The surface covered by this binder was a largely hydrophobic stretch of a bacterial alpha/beta fold hydrolase, made of several helices and an adjoining strand, with charged residues at its rim. The binder was a 65-residue miniprotein. Every structure and outcome here came from computation, not experiment.

The target sequence: MLGLSLGGVVAQWLGIHVPERVDRLVLSNTAAYLGPANQWDRPILELLEAPDMQGTAETFLNNWFPAHMLRGDNEVVEGFRRTLLATRREGVAGSWAAVRDVDQRRTAALIQNPTLVIAGEHDTVTSADHGKELAATVPGARLTVLPTVHMANVEGQTEFLAAVVAFLAEGA

The starting binder, and the first lead: GYEEFKEFFENNPELREEVREKFPDDDDVELFLEAVYELFGEDIDPDNYKSEIFLFLQFFFFLFR

Predicted complex (target, then binder):
């Protein structure tokens, strides 16, 4: 099972609560804790007060991808843009509230599944330090840091897939 | 509640296809829906579930069955 970002939060929940349904975990560009919660209050208010999703979508893309990918005619980046522009701000605010309120720093220690943590060296959403702390918390977890921003599976696809495949092959 | 969230999912064929591409097993799909509901609860707007779930699926990358 692989989760990136919010998907990594869900993947952690599954490893904590339903470990028998998970074989191996890959937790990419994610964290057990993104608090303190009060740092989210202003971003959530600004999101809800924005006139539309155009500025919000650009903020997400700037945080998710390096500048050279944003300046090109990248079809994957444009797919993310279309999805973000179609997303209601209330839905994004709900997702940020869940991130604000999640705290798996203690319960992540209960994960017994073999775990690989992948972090982006230049990730400003979920930093490499968040990944390092997560890997230190999950027993026996390994950490791989890629030279990427937030969307490591897109920006660093070759290295990302190589790390995942190597990790999965060890369980064979 | 959860039953309303699950009914929204079942009545959304595009979303169902996206989730089943990542989770071919019905039990894994239900586990995914339970985890999403437990983490986000009733804060998920029913009128915007499709957009939110698509945003989540772009963060989910399940390579294993």
């Amino acid at each position: 099972m692989l989760g990136l970002s919010l998907g990594g939060v869900v993947a952690q929940w599954l490893g904590i609560h339903v470990p028998e349904r998970v074989d191996r975990l890959v937790l990419s560009n994610t964290a057990a804790y993104l608090g303190p919660a009060n740092q989210w209050d202003r971003p959530i208010l600004e999101l809800l007060e924005a006139p539309d999703m155009q500025g919000t979508a650009e903020t997400f893309l700037n945080n998710w991808f390096p500048a050279h990918m944003l300046r090109g005619d990248n079809e994957v980046v444009e797919g993310f843009r279309r999805t973000l522009l179609a997303t209601r701000r209330e839905g994004v605010a709900g997702s940020w509230a869940a991130v604000r309120d999640v705290d798996q720093r203690r319960t992540a220690a209960l994960i017994q599944n073999p775990t690989l943590v992948i972090a982006g060296e230049h990730d400003t959403v979920t930093s490499a330090d968040h990944g390092k702390e997560l890997a230190a918390t999950v027993p026996g977890a390994r950490l791989t840091v890629l030279p990427t921003v937030h969307m490591a599976n897109v920006e660093g696809q070759t290295e990302f897939l190589a790390a995942v495949v190597a990790f999965l092959a060890e369980g064979a | 509640g959860y039953e309303e969230f699950k009914e929204f999912f079942e009545n959304n064929p595009e979303l169902r296809e996206e989730v089943r591409e990542k989770f071919p097993d019905d039990d894994d799909v239900e586990l995914f829906l339970e985890a999403v509901y437990e983490l986000f609860g009733e804060d998920i707007d029913p009128d915007n579930y499709k957009s939110e779930i698509f945003l989540f699926l772009q963060f989910f990358f399940f390579l294993f069955r």

Edits always name binder residues, and the partners they touched are always the target's.

We began with F23L/F59I/F62W. Binder F23 had no stable partner, F59 lay against target L4, S5, L6, W64 and M151 with a backbone hydrogen bond to L4, and F62 covered M1. Predicted binding strength seemed lower than for the current lead. The variant could not be placed reliably, so no contacts explained the loss.

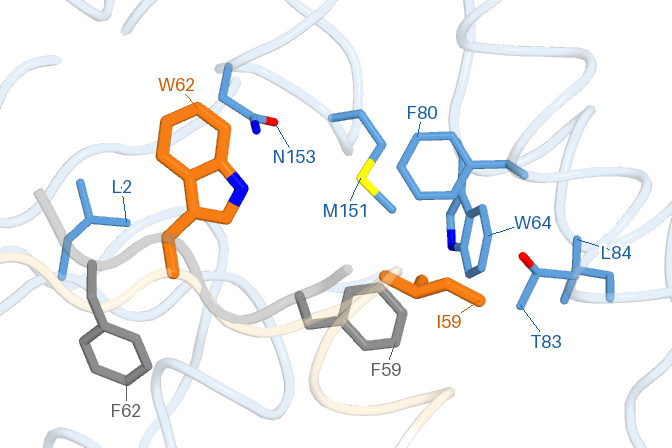
F59I and F62W near target L2, W64 and M151, with old side chains gray, new ones orange and target residues blue. These views use one predicted model apiece and draw its polar contacts as dashes; the text follows the consensus of the predictions, so the two can differ.

In D28S/E38D/L39P/F62Y, D28 had formed a salt bridge with target R21, E38 had touched W13, L39 had met V9, V10 and W13, and F62 had covered M1. Against the current lead, this was predicted to be a poorer binder. Its placement was uncertain, though proline may have disrupted the binder's third helix.

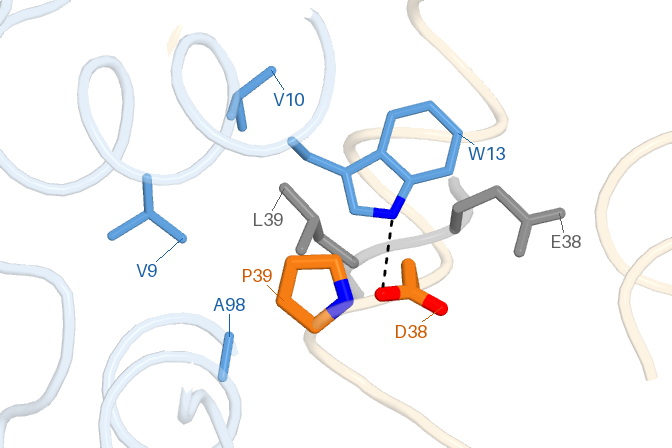
L39P and E38D beside target V9, V10 and W13.

D28W/A35V/F62Y/F64M altered the partners of target R21 and M1 again, along with A35, against W13 and L14, and F64, against L2, V164 and L168. The computed effect on binding was negative. No dependable complex emerged, leaving crowding at position 35 or the lost salt bridge as guesses.

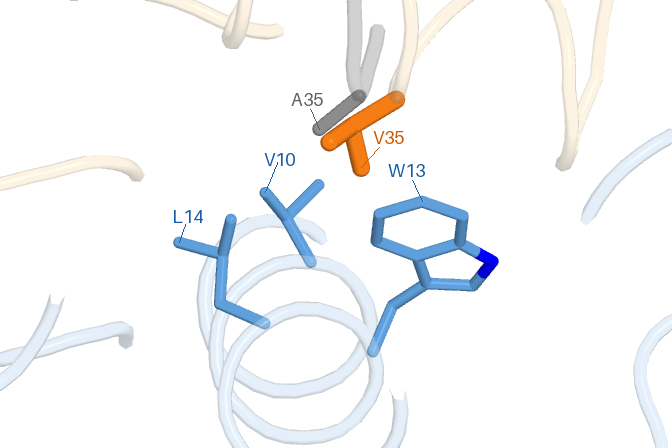
A35V beside target V10, W13 and L14.

L55V/F59H/F60N changed L55, which grazed target W64 and V92, F59 in its pocket, and F60, against G7 and V10. Modelled binding strength seemed about level with the current lead. H59 held no stable contact, while V55 and N60 made only faint ones. The contacts did not explain why this cost so little.

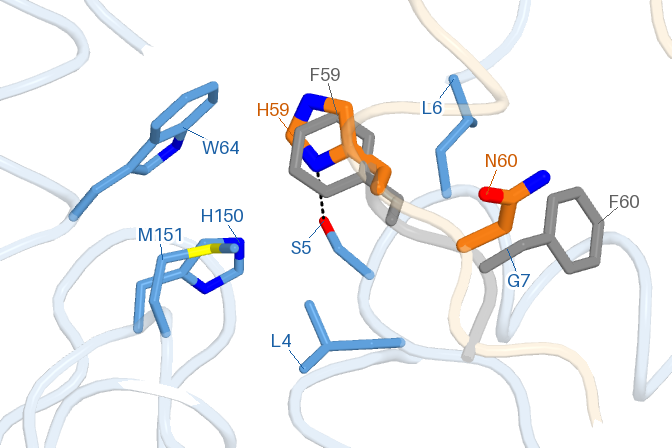
F59H and F60N near target L4, L6, G7 and W64.

Next came D27N/F60L/L63Q, where D27 had brushed target R21, F60 had met G7 and V10, and L63 had rested on L2. Binding was predicted to be essentially unchanged. L60 kept G7 and Q63 only skimmed M1, suggesting some tolerance in the binder's tail.

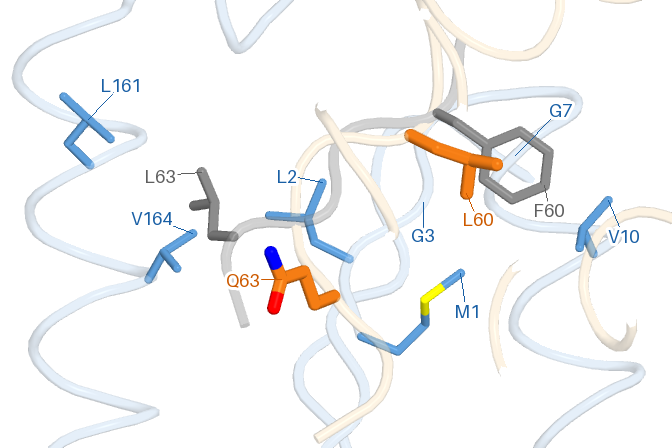
F60L and L63Q near target M1, L2, G7 and V10.

N48T/E52L/F59S replaced N48, against target R88, E52, against G91, and the pocket residue F59. The predicted effect was roughly neutral. T48 reached G94 and L52 reached S95, perhaps offsetting the tenuous contacts of the small S59.

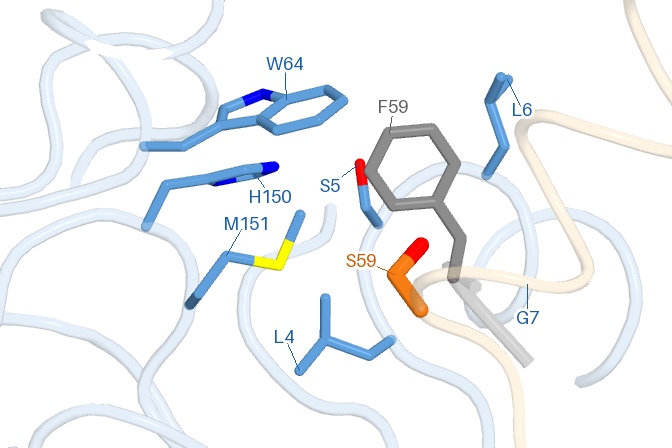
F59S among target L4, S5, W64 and M151.

N48D/F62I changed the residues touching target R88 and M1, respectively. Computed binding strength appeared close to the current lead's. D48 formed a salt bridge with R88 and a hydrogen bond to the G91 backbone, while I62 merely brushed L2. A gain and a loss may have cancelled.

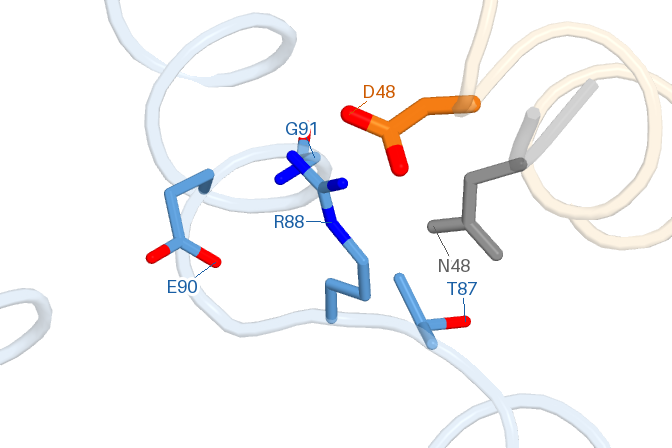
N48D beside target R88 and G91.

F56M/F60L/F62Y exchanged phenylalanines that had touched target L6, G7 with V10, and M1, in that order. The variant was predicted to bind about as well as the current lead. M56 had no lasting partner, L60 met M1 and G7, and Y62 grazed M1. These rings apparently contributed little that could not be replaced here.

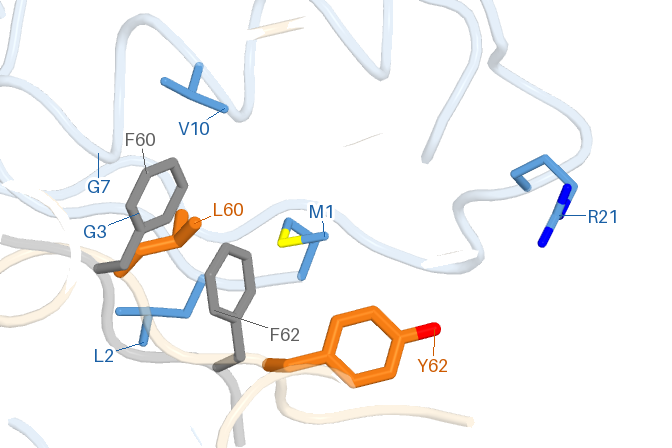
F60L and F62Y near target M1, G7 and V10.

In S51Y/F61W, S51 had touched target T87, and F61 had touched L2 and F160. The modelled effect was near neutral. Y51 added A86, while W61 lost F160 but formed a backbone hydrogen bond with L2. Larger side chains seemed to buy nothing overall, and the starting design remained the current lead.

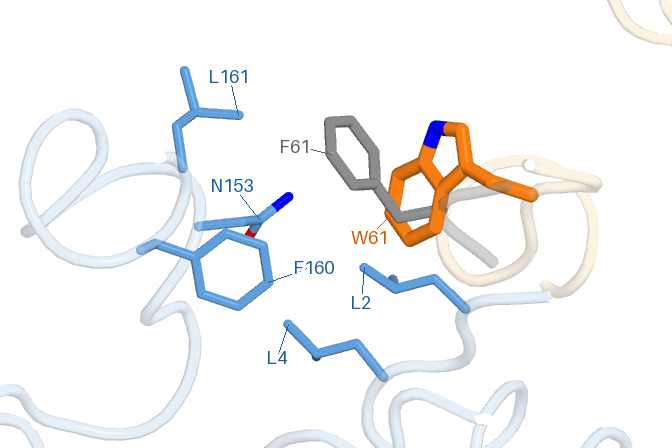
F61W beside target L2 and F160.

K22N/A35G/S51D/F61Q changed K22, which had no stable partner, A35, against target W13 and L14, S51, against T87, and F61, against L2 and F160. Predicted binding strength seemed higher, and this became the current lead. D51 formed a salt bridge with R88, Q61 bonded to the L2 backbone, and G35 made only light contact. Binder E34 also paired with R21. Matching the rim's positive charges plausibly helped, though no edit was isolated.

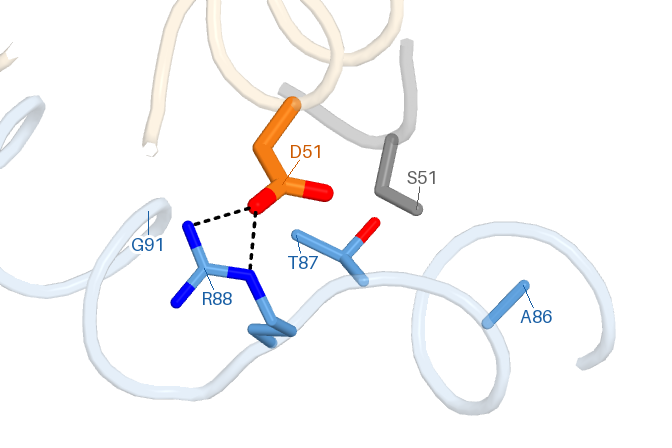
S51D beside target T87 and R88.

On that background came D43Y/F54L/F64P. D43 had no regular contact, F54 touched target T83, and F64 now only grazed L168. This was predicted to be a better binder, and all three edits were kept. Y43 lay across G94, A97, A98 and D101, hydrogen-bonding to D101, while L54 lost contact and P64 still grazed L168. Tyrosine was the likeliest contributor, since small helix residues leave room for a ring and the acid offers a partner for its hydroxyl.

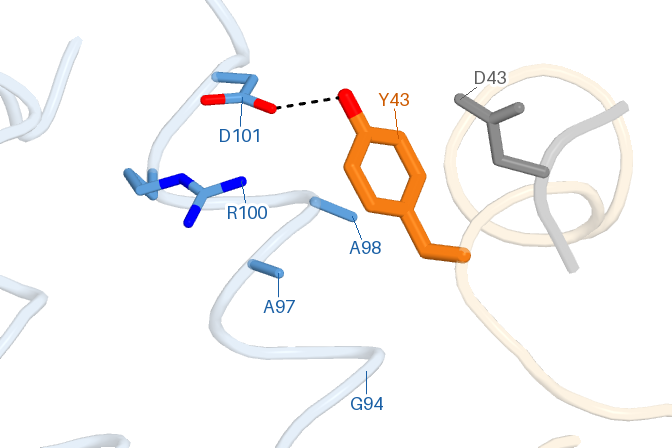
D43Y beside target G94, A97, A98 and D101.

R16K/F56A changed R16, which had no stable partner, and F56, against target L6 and V10. The computed effect was positive, making this the current lead. K16 stayed unengaged and A56 just brushed L6, but binder L55 now met L6, I44 met G91, and E34 met W13. Removing the ring may have let its neighbors settle closer, which the earlier, still bulky methionine might not have allowed.

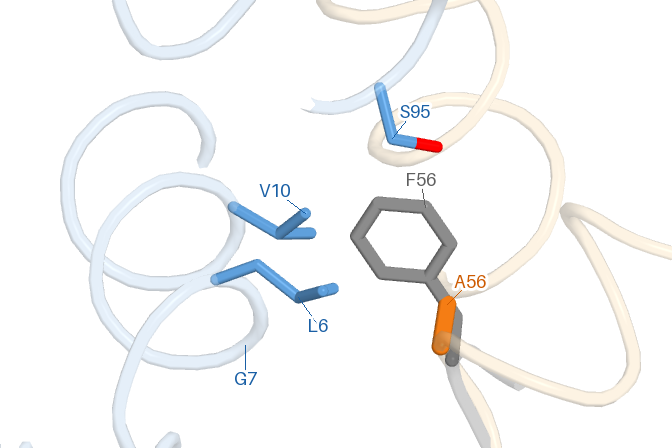
F56A near target L6 and V10.

In F40R/F60Q, F40 had sat among target L6, V10, S95, A98 and V99, while F60 had spanned M1, G7, V10, A11 and L14. Modelled binding strength seemed far lower than for the current lead. R40 kept only S95, with a hydrogen bond, Q60 kept G7 and V10, and binder E42 came near the like-charged D101. Putting a charge in a greasy pocket was the likelier culprit, since a polar residue at 60 had been tolerated before, albeit in a different background.

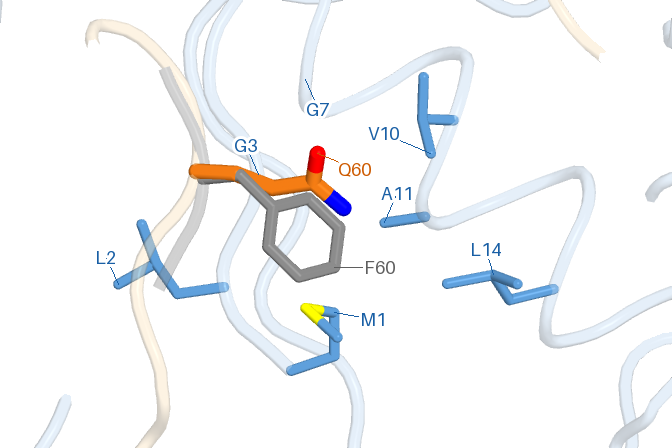
F60Q near target G7, V10, A11 and L14.

D47E/F59M changed D47, which skimmed target R88, and F59, whose pocket now included F80. Binding was predicted to stay about the same. E47 remained peripheral, while M59 kept the L4 backbone bond and met L6, W64 and F80. Methionine apparently made an adequate nonpolar substitute.

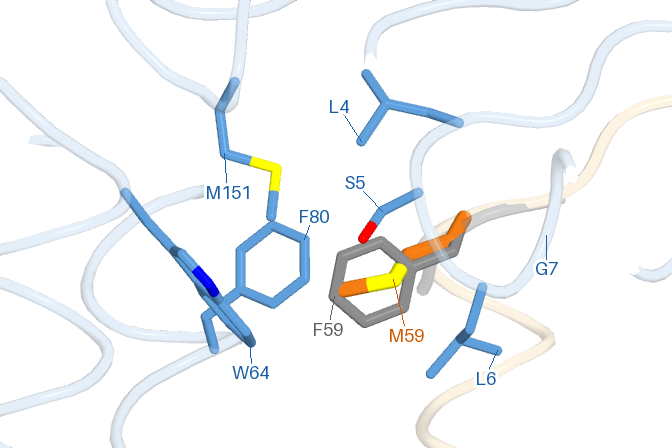
F59M among target L4, L6, W64 and F80.

In V36I/I44M/Q61L, V36 had grazed target V10, I44 had covered G91 and G94, and Q61 had bonded to the L2 backbone. The predicted effect was strongly negative. I36 still grazed V10, and L61 kept the bond while adding contacts with L2, N153 and F160, but M44 lost its hold. A flexible chain may have suited that glycine patch less than a branched one, although the contacts did not account for so large a drop.

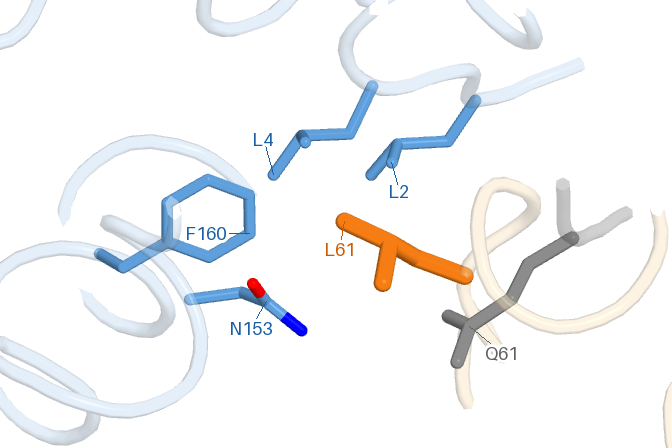
Q61L beside target L2, N153 and F160.

D27E/I44V/Q58M changed D27, which had a backbone hydrogen bond with target R21, I44 on the glycine patch, and Q58, against F80. Computed binding strength seemed about level with the current lead, which stayed in place. V44 kept both glycines and M58 spread over W64, F80, T83 and L84, but E27 lost the bond, perhaps cancelling any benefit.

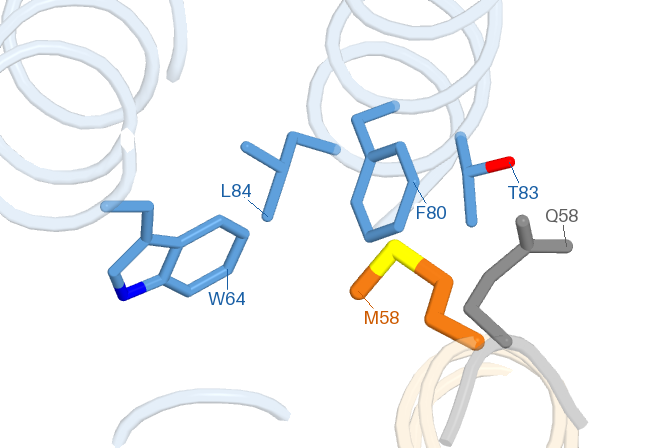
Q58M among target W64, F80, T83 and L84.

E18F/I44V/E52V changed E18, which had no stable partner, I44, against target G91 and G94, and E52, hydrogen-bonded to S95. Against the current lead, this was predicted to be a better binder, and the edits were kept. F18 stayed clear of the target, V44 touched G94, and V52 brushed G91 and S95, while binder D51 gained close contact with R88 and G91. Smaller side chains may have allowed a snugger fit, but I44V had also appeared in a neutral variant, so the cause remained open.

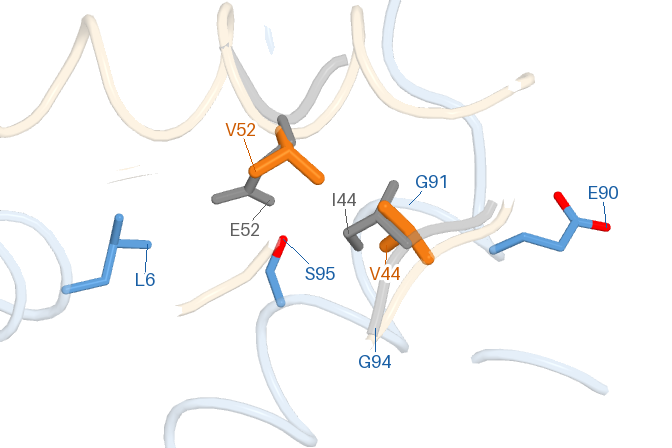
I44V and E52V near target G91, G94 and S95.

That variant was the best overall, predicted to bind far better than the start, with a confidently modelled interface.

Its sequence: GYEEFKEFFENNPELKEFVRENFPDDDDVELFLEGVYELFGEYVDPDNYKDVILLALQFFQFLPR

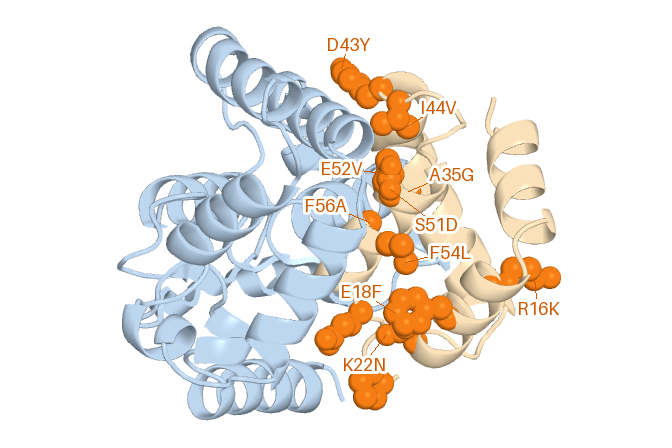
The final complex, with the target pale blue, the binder pale orange and side chains that differ from the start as orange spheres.

For this target, the predictions favored a hydrophobic core, with binder L39 and F40 against target V9, V10, L6 and A98, and a tyrosine at 43 reaching D101. Compact nonpolar residues at binder 44, 52 and 56 accompanied the gains, as did acids at 34 and 51 facing target R21 and R88. Binder F59 and F60 covered much surface, yet often tolerated replacement, while the backbones of 59 and 61 bonded to the target's strand at L4 and L2. The combinations to avoid were above all arginine at 40 with glutamine at 60, and methionine at 44 with isoleucine at 36 and leucine at 61, with proline in the third helix also suspect.